# Shaping a minibinder for NMB2089

NMB2089 is a UPF0102 family protein from the Neisseriales. The site considered here spans one face of a helix, the neighbouring strands and loops, and the end of the chain, mixing nonpolar side chains with charges and exposed backbone.

Target sequence: MRLNHKQGEAGEDAALAFLQSQGCTLLARNWHCAYGEIDLIVKNGGMILFVEVKYRKNRQFGGVAYSISPSKLLKLQRSVEYYLQQNRLTNVPCRLDAVLIEGSRPPEWIQNITG

Starting minibinder, 94 residues: SLEEKVLREFRVRMIFENTAFAEELKKKIRDRKKGPFSLEELIQDRLDFVRREVRKLVRATGNEEIRENEDRSVDIFISRFEEEIRKIAARLMQ

The predicted pose of the binder on its target:
Amino acid sequence: MRLNHKQGEAGEDAALAFLQSQGCTLLARNWHCAYGEIDLIVKNGGMILFVEVKYRKNRQFGGVAYSISPSKLLKLQRSVEYYLQQNRLTNVPCRLDAVLIEGSRPPEWIQNITG
Amino acid sequence: SLEEKVLREFRVRMIFENTAFAEELKKKIRDRKKGPFSLEELIQDRLDFVRREVRKLVRATGNEEIRENEDRSVDIFISRFEEEIRKIAARLMQ
Repeated sequence: MRLNHKQGEAGEDAALAFLQSQGCTLLARNWHCAYGEIDLIVKNGGMILFVEVKYRKNRQFGGVAYSISPSKLLKLQRSVEYYLQQNRLTNVPCRLDAVLIEGSRPPEWIQNITG
Repeated sequence: SLEEKVLREFRVRMIFENTAFAEELKKKIRDRKKGPFSLEELIQDRLDFVRREVRKLVRATGNEEIRENEDRSVDIFISRFEEEIRKIAARLMQ
């Protein structure tokens, strides 16, 4: 999700600060390529995390666990492929995560959103 | 070939799944005091889960040959994934 300049930066800042408090270091922020964009790219130990920052604007009835559609996942994976190739990262463990931001509540870190 | 197309199309997903397996196995090895685990059960459970998830990706791909050969495409991915995680397991369990 691409956030507007003022609100998106605050939420993305909060997500990054949270990840850094967990031991991650920033590799790239708002990284773009021909296939799409990646909100945050961080390193956690020997692993690279590709992180979606999600804002929760509404609660809807039925409560839905976080999920990403297969077609959106394929597009994101192409962006990740481009990042890895551009940076010559061929054998580094990688994971796709999300950080959920809802108002002033603590961020929720969803590890491995590929399923 | 279909095999080349499947493995190229889902290369990043394979990296993600290999990573997830390695992390889980490392945790199981560290946590042995909490109870024994079966490596074969872990592998088979992971294969079953990933098979279902990859089928969703195969159904959603823009590559028509991959999509129209759904069962074979999934089998190709899973066969390579099993080969890779068994190598990971051999390395971590040695």

The binder's first helix makes most of the initial contacts, reaching from the target's helix around Gln77 to its strand around Cys94. The binder's second helix meets target Pro70, Leu73, Leu74 and the terminal Gly115.

All structures and binding outcomes here are computed predictions, not measurements. Each mutant is compared with the parent sequence, meaning the best design so far.

## 1. What do Thr19→Val and Glu23→Arg do to the first helix?

The mutant ranks far worse, with no reliable bound arrangement. In the parent sequence, both residues touch target Met47, and Thr19 hydrogen-bonds to the backbone of target Cys94. Valine keeps threonine's shape but lacks its hydroxyl, while arginine reverses a charge. Either could be responsible.

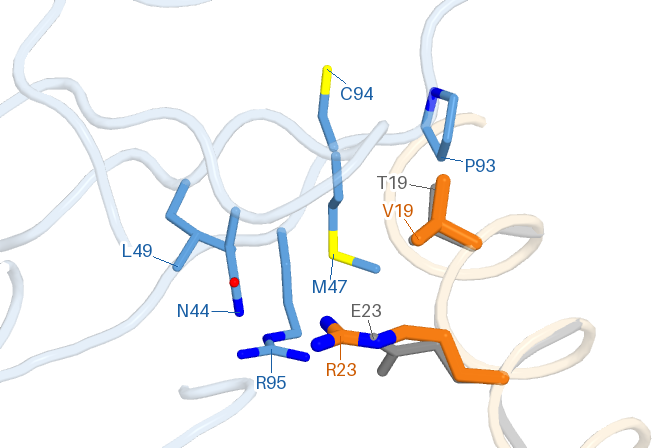
Thr19→Val and Glu23→Arg laid onto the parent pose near target Met47 and Cys94, with old side chains gray, new ones orange and target residues blue. Each close-up shows one of several predicted models, with close polar atoms joined by dashes; a bond that most other predictions lack is treated as absent in the text.

## 2. Does Asn63→Leu matter in a binder loop?

Yes, it ranks better and joins the parent sequence. Neither asparagine nor leucine keeps a consistent contact with the target here, so the contacts do not explain the gain.

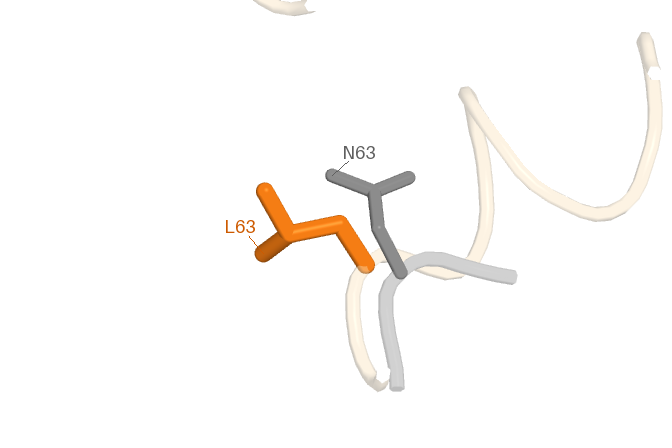
Asn63→Leu, with no target residue close enough to draw.

## 3. How does Val12→Lys fare?

It ranks far worse. Binder Val12 nestles against Gln77, Val80 and Glu81 on the target helix, whereas the lysine mutant cannot be placed with confidence. A long, charged side chain probably fits poorly in this compact spot, even with a glutamate nearby.

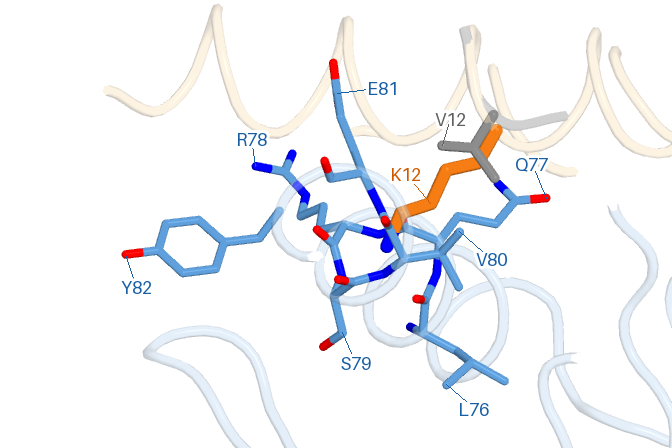
Val12→Lys overlaid on the parent pose beside target Gln77, Val80 and Glu81.

## 4. What about Glu9→Asp with Val12→Glu?

This pair also ranks far worse and yields no dependable complex. The shorter aspartate may fail to reach target Arg78, the salt-bridge partner of binder Glu9. Glutamate at position 12 would put a charge against target Val80 and near the like-charged Glu81. The two effects cannot be separated.

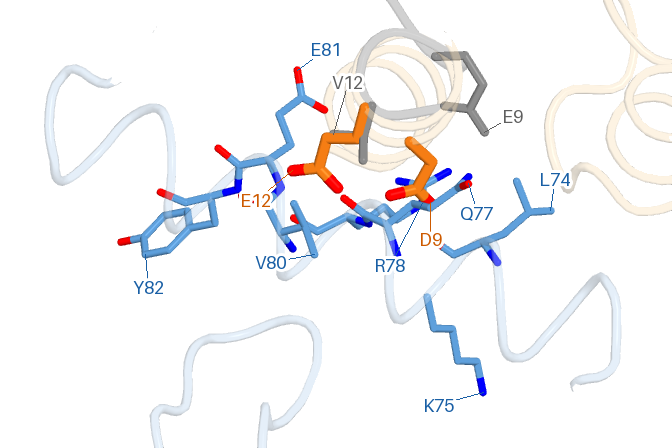
Glu9→Asp and Val12→Glu on the parent pose, with target Arg78, Val80 and Glu81.

## 5. What follows from Arg11→Ala and Arg13→Glu?

The ranking is far worse, and the binder's placement becomes uncertain. In the parent sequence, Arg11 only grazes target Glu81 and Thr90, while Arg13 rests on target Thr114. Together the mutations make the helix more negative, which may be unfavorable near Glu81.

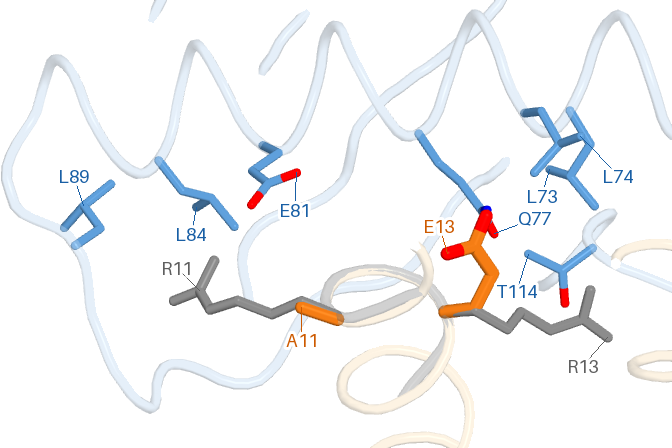
Arg11→Ala and Arg13→Glu on the parent pose, with target Gln77, Glu81 and Thr114.

## 6. How do Glu9→Phe and Glu23→Met compare with the parent sequence?

They rank far worse, and no convincing complex emerges. Phenylalanine cannot replace the salt bridge to target Arg78, and methionine changes the side chain lying against target Met47. Added hydrophobic surface is apparently not enough by itself.

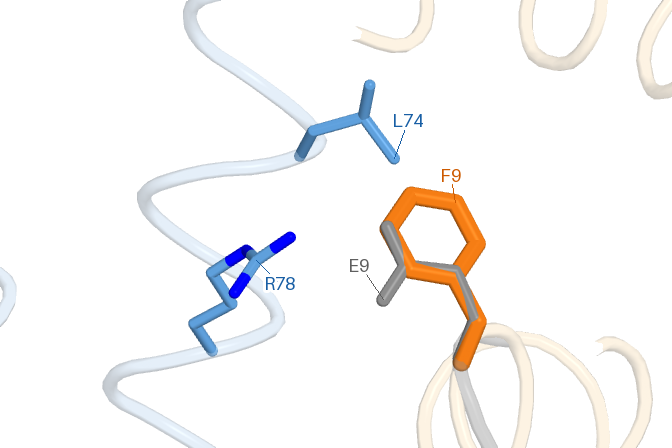
Glu9→Phe overlaid on the parent pose near target Leu74 and Arg78.

## 7. Where do Glu9→Ile and Arg13→Tyr land?

They rank about level with the parent sequence, which is retained. Binder position 9 loses its salt bridge to target Arg78, and position 13 shifts from target Thr114 to Leu73. Both new residues make backbone hydrogen bonds with target Gln77. The new contacts may offset the lost ones, and the salt bridge appears dispensable in this combination.

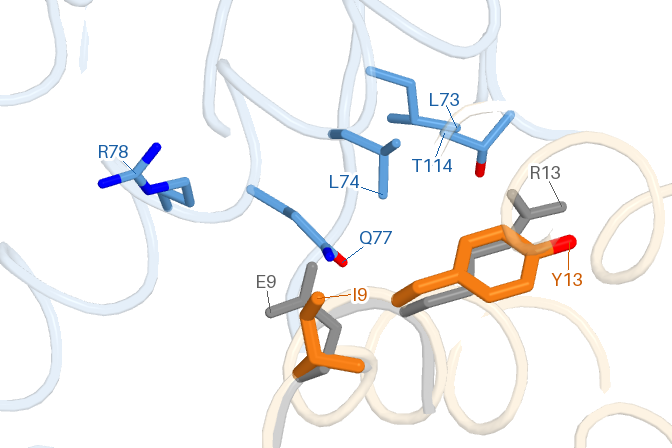
Glu9→Ile and Arg13→Tyr with target Leu73, Gln77, Arg78 and Thr114.

## 8. What happens with Phe16→Tyr and Leu57→Ile?

The mutant ranks far worse and has no well-defined position on the target. Binder Phe16 sits among target residues including Val80, Cys94 and Leu96, a largely nonpolar setting that may not suit a hydroxyl. Binder Leu57 covers target Pro70, Leu73 and Leu74, where isoleucine's branching near the backbone could spoil the fit.

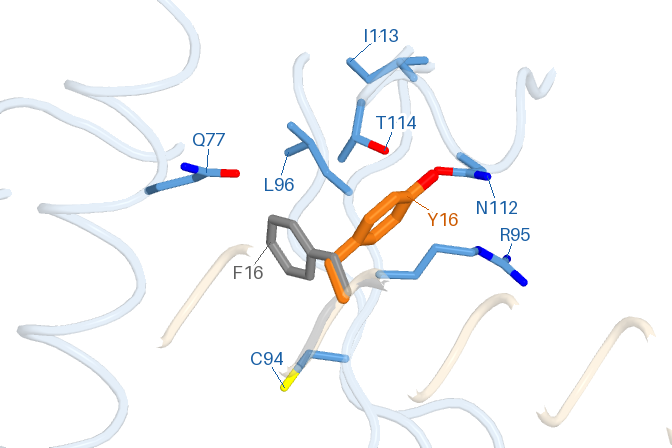
Phe16→Tyr on the parent pose, with target Cys94, Arg95, Leu96 and Thr114.

## 9. How do Lys56→Arg and Leu57→Val affect the second helix?

Together they rank far worse. Binder position 56 gives up its faint touch on target Pro70, and Val57 no longer holds against target Pro70, Leu73 and Leu74. Binder Ala60 also loses Pro70. Valine may be too short to keep this helix seated, though arginine could contribute.

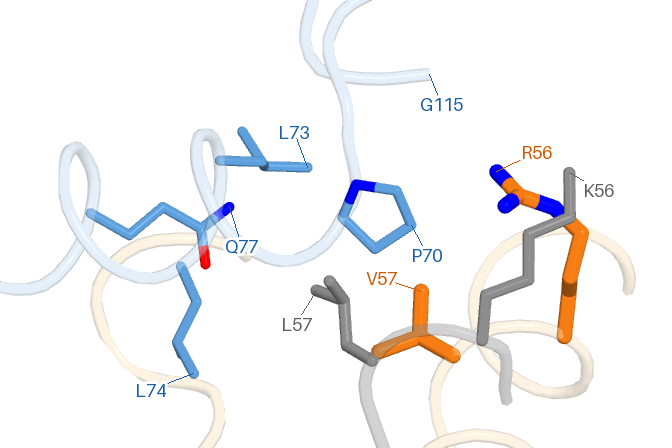
Lys56→Arg and Leu57→Val with target Pro70, Leu73 and Leu74.

## 10. What comes of Gly62→Asp and Ser79→Glu?

This mutant ranks better, and both mutations are carried forward. Where glycine had no lasting contact, Asp62 reaches from a binder loop to form a salt bridge with target Arg78. Position 79, in the binder's fourth helix, has no regular target partner before or after. The bridge is a plausible explanation, but neither mutation is tested alone.

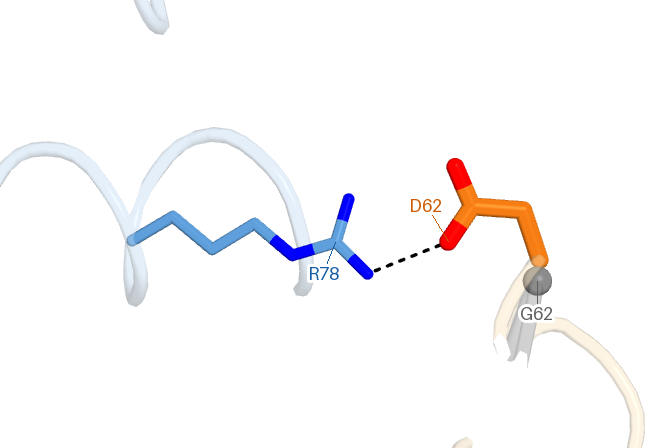
Gly62→Asp with target Arg78.

## 11. What does Leu57→Phe do on its own?

It ranks far worse. The ring meets the same target residues as leucine, Pro70, Leu73 and Leu74, and binder Phe16 even gains target Gln77. These contacts do not account for the drop, although a bulky, flat ring may match the surface less well.

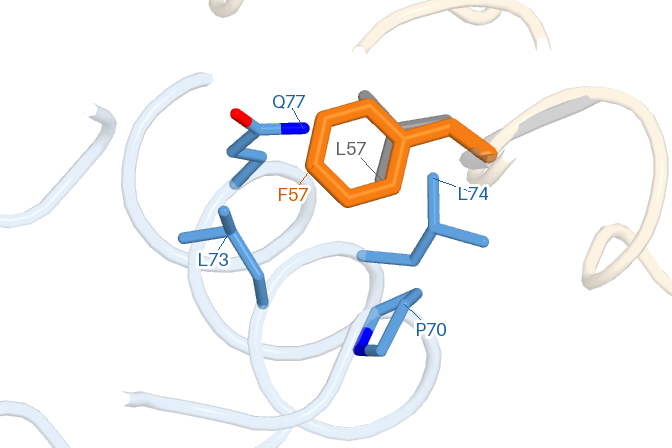
Leu57→Phe with target Pro70, Leu73, Leu74 and Gln77.

## 12. How does the design respond to Ile15→Met and Glu17→Gln?

It ranks better and becomes the parent sequence. The longer, flexible Met15 keeps isoleucine's contact with target Cys94 and also reaches Leu84. Binder Glu17 only brushes target Thr114, but Gln17 hydrogen-bonds to the backbone of Thr114 and Gly115. Its amide can donate to backbone oxygens, which a charged carboxylate cannot.

Elsewhere, binder Arg11 gains a salt bridge with target Glu81, binder Phe16 meets target Phe50, and binder Arg46 hydrogen-bonds to the backbone of target Gly115. The credit belongs to the pair.

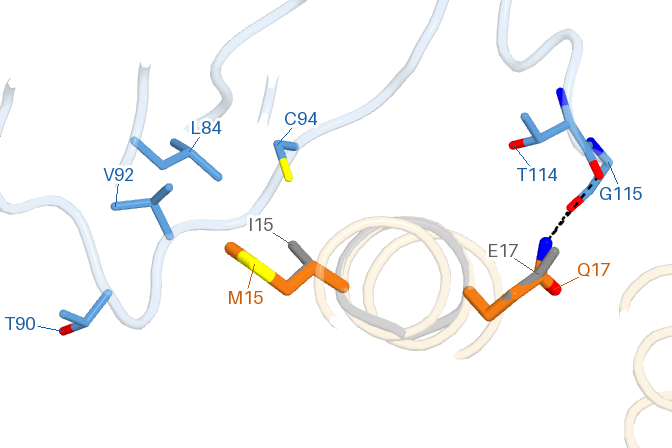
Ile15→Met and Glu17→Gln with target Leu84, Cys94, Thr114 and Gly115.

## 13. Does Arg46→Asn change the ranking?

Yes, the mutant ranks far worse. The hydrogen bond to the backbone of target Gly115 disappears, and the binder sits differently on the target. Asparagine is probably too short to span the gap from the second helix.

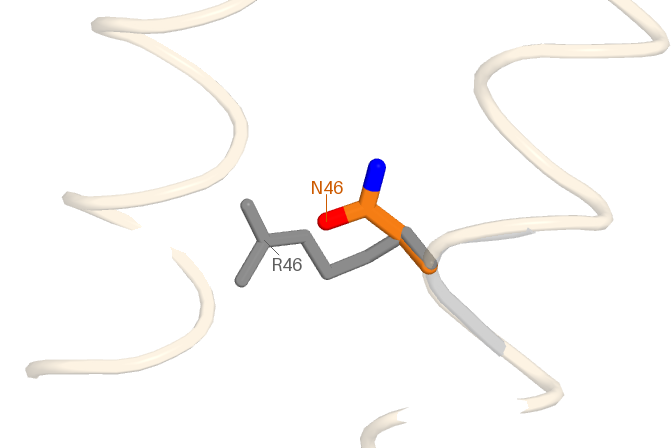
Arg46→Asn, with the old binder laid onto the new pose and no target residue near enough to draw.

## 14. What if Phe16→Tyr is paired with Leu63→Arg?

The combination ranks worse. Tyr16 keeps target Cys94, Arg95 and Leu96, but trades Phe50 and Val80 for Thr114, perhaps because its hydroxyl prefers more polar surroundings. In the binder loop, Leu63 only skims target Arg78, whereas Arg63 brings a like charge close to it. Both changes could carry a cost.

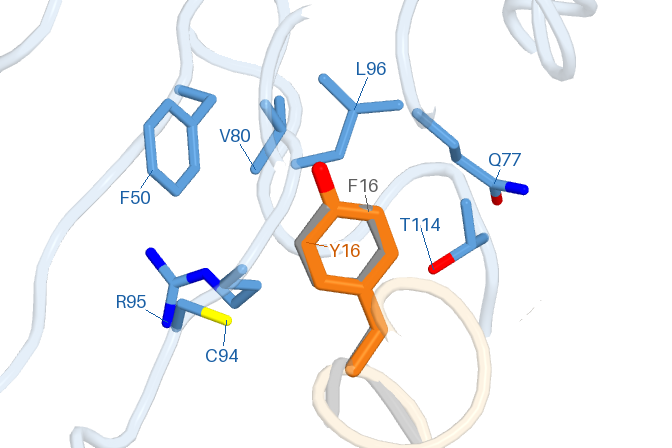
Phe16→Tyr with target Phe50, Val80, Cys94, Leu96 and Thr114.

## 15. What is the effect of Glu23→Ala?

The result ranks far worse. Alanine loses the contact with target Met47. Further along the helix, binder Phe16 and Thr19 part from target Phe50 and Pro93 respectively, and binder Gln17 loses its bond to target Gly115. Glutamate's longer side chain may help position the whole helix.

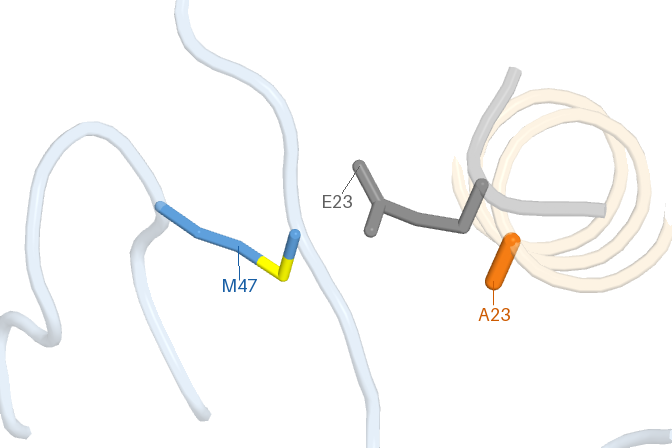
Glu23→Ala with target Met47.

## 16. How do Phe16→Leu and Lys56→Leu perform?

They rank far worse. Leu16 still touches target Cys94, Arg95 and Leu96 but misses Phe50 and Val80, while binder position 56 remains marginal at target Pro70. Binder Arg13 and Gln17 also lose their hydrogen bonds to the target's terminal backbone. Leucine may underfill the ring's space, although its effect is not isolated.

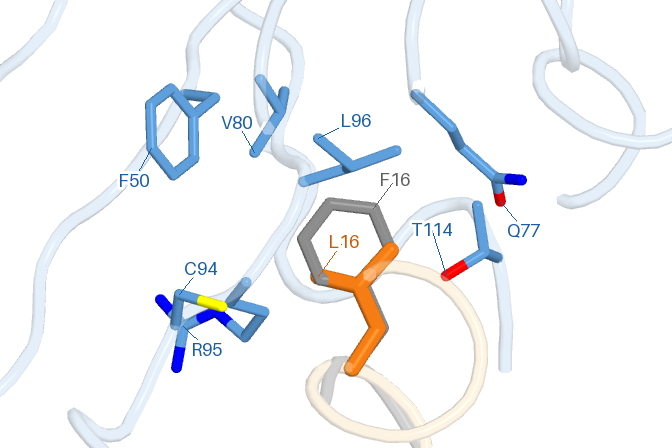
Phe16→Leu with target Phe50, Val80, Cys94 and Leu96.

## 17. Where do Val12→Ser and Thr19→Val leave the design?

It ranks far worse, without a trustworthy bound structure. Serine offers less nonpolar surface to target Val80 and its neighbours, and valine cannot reproduce threonine's side-chain hydrogen bonding at target Cys94. Either mismatch would fit the earlier results at these positions.

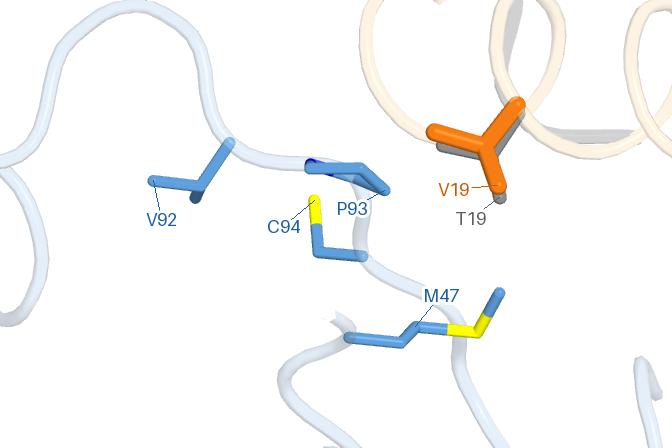
Thr19→Val on the parent pose, with target Met47, Pro93 and Cys94.

## 18. What does Gln17→Leu bring?

It ranks worse. Leucine has no amide to bond with the backbone of target Thr114 and Gly115, and merely grazes the latter. Binder Thr19 loses target Pro93, and binder Glu23 exchanges target Met47 for a salt bridge with Arg95. Binder Arg13 gains a hydrogen bond to target Thr114 and binder Lys56 settles on target Pro70, but these apparently do not compensate.

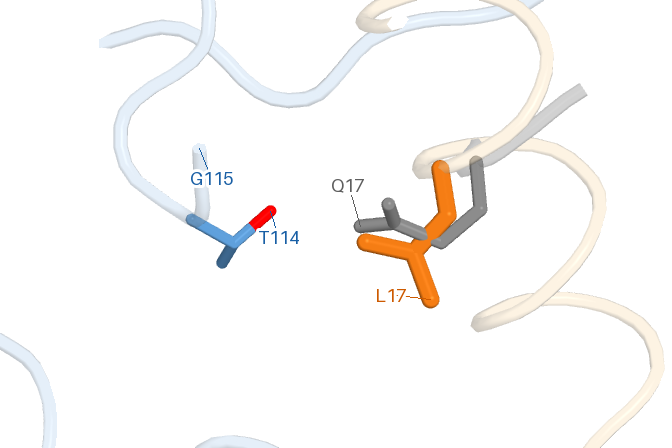
Gln17→Leu with target Thr114 and Gly115.

## What this target wants from a binder

The best design is mutant 12, which carries Ile15→Met, Glu17→Gln, Gly62→Asp, Asn63→Leu and Ser79→Glu. It ranks far better than the start, and its interface is predicted with confidence.

Final sequence: SLEEKVLREFRVRMMFQNTAFAEELKKKIRDRKKGPFSLEELIQDRLDFVRREVRKLVRATDLEEIRENEDRSVDIFIERFEEEIRKIAARLMQ

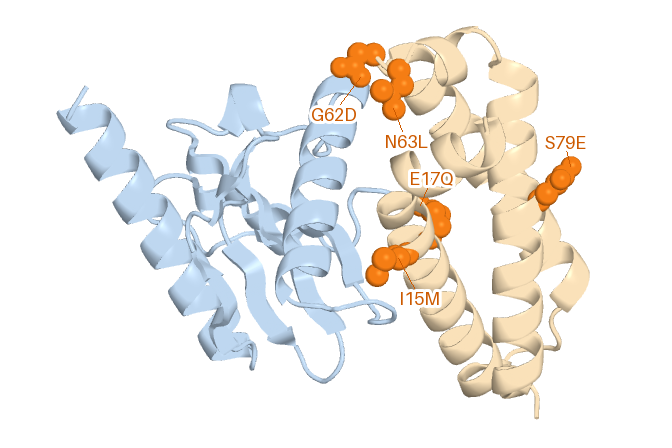
The final complex, with the target pale blue, the binder pale orange and side chains that differ from the start as orange spheres.

The predictions favor a closely fitted nonpolar core: compact Val12 against the target helix, Phe16 reaching target Phe50 and Val80, and Leu57 over target Pro70, Leu73 and Leu74. Binder Met15 extends this surface to target Leu84.

Around that core, they favor hydrogen-bond donors that reach exposed target backbone, with binder Gln17 and Arg46 at the chain's end and probably Thr19 at target Cys94. Binder Glu23 is preferred against target Met47, and an acid at binder position 62 appears to suit target Arg78.

The predictions argue against a charged or polar residue at binder position 12, a different size or shape at 16 or 57, a nonpolar residue at 17 or 19, a shorter one at 23 or 46, and positive charge near target Arg78. The cautions at 16, 19 and near Arg78 are less certain, because they rest entirely on paired mutations.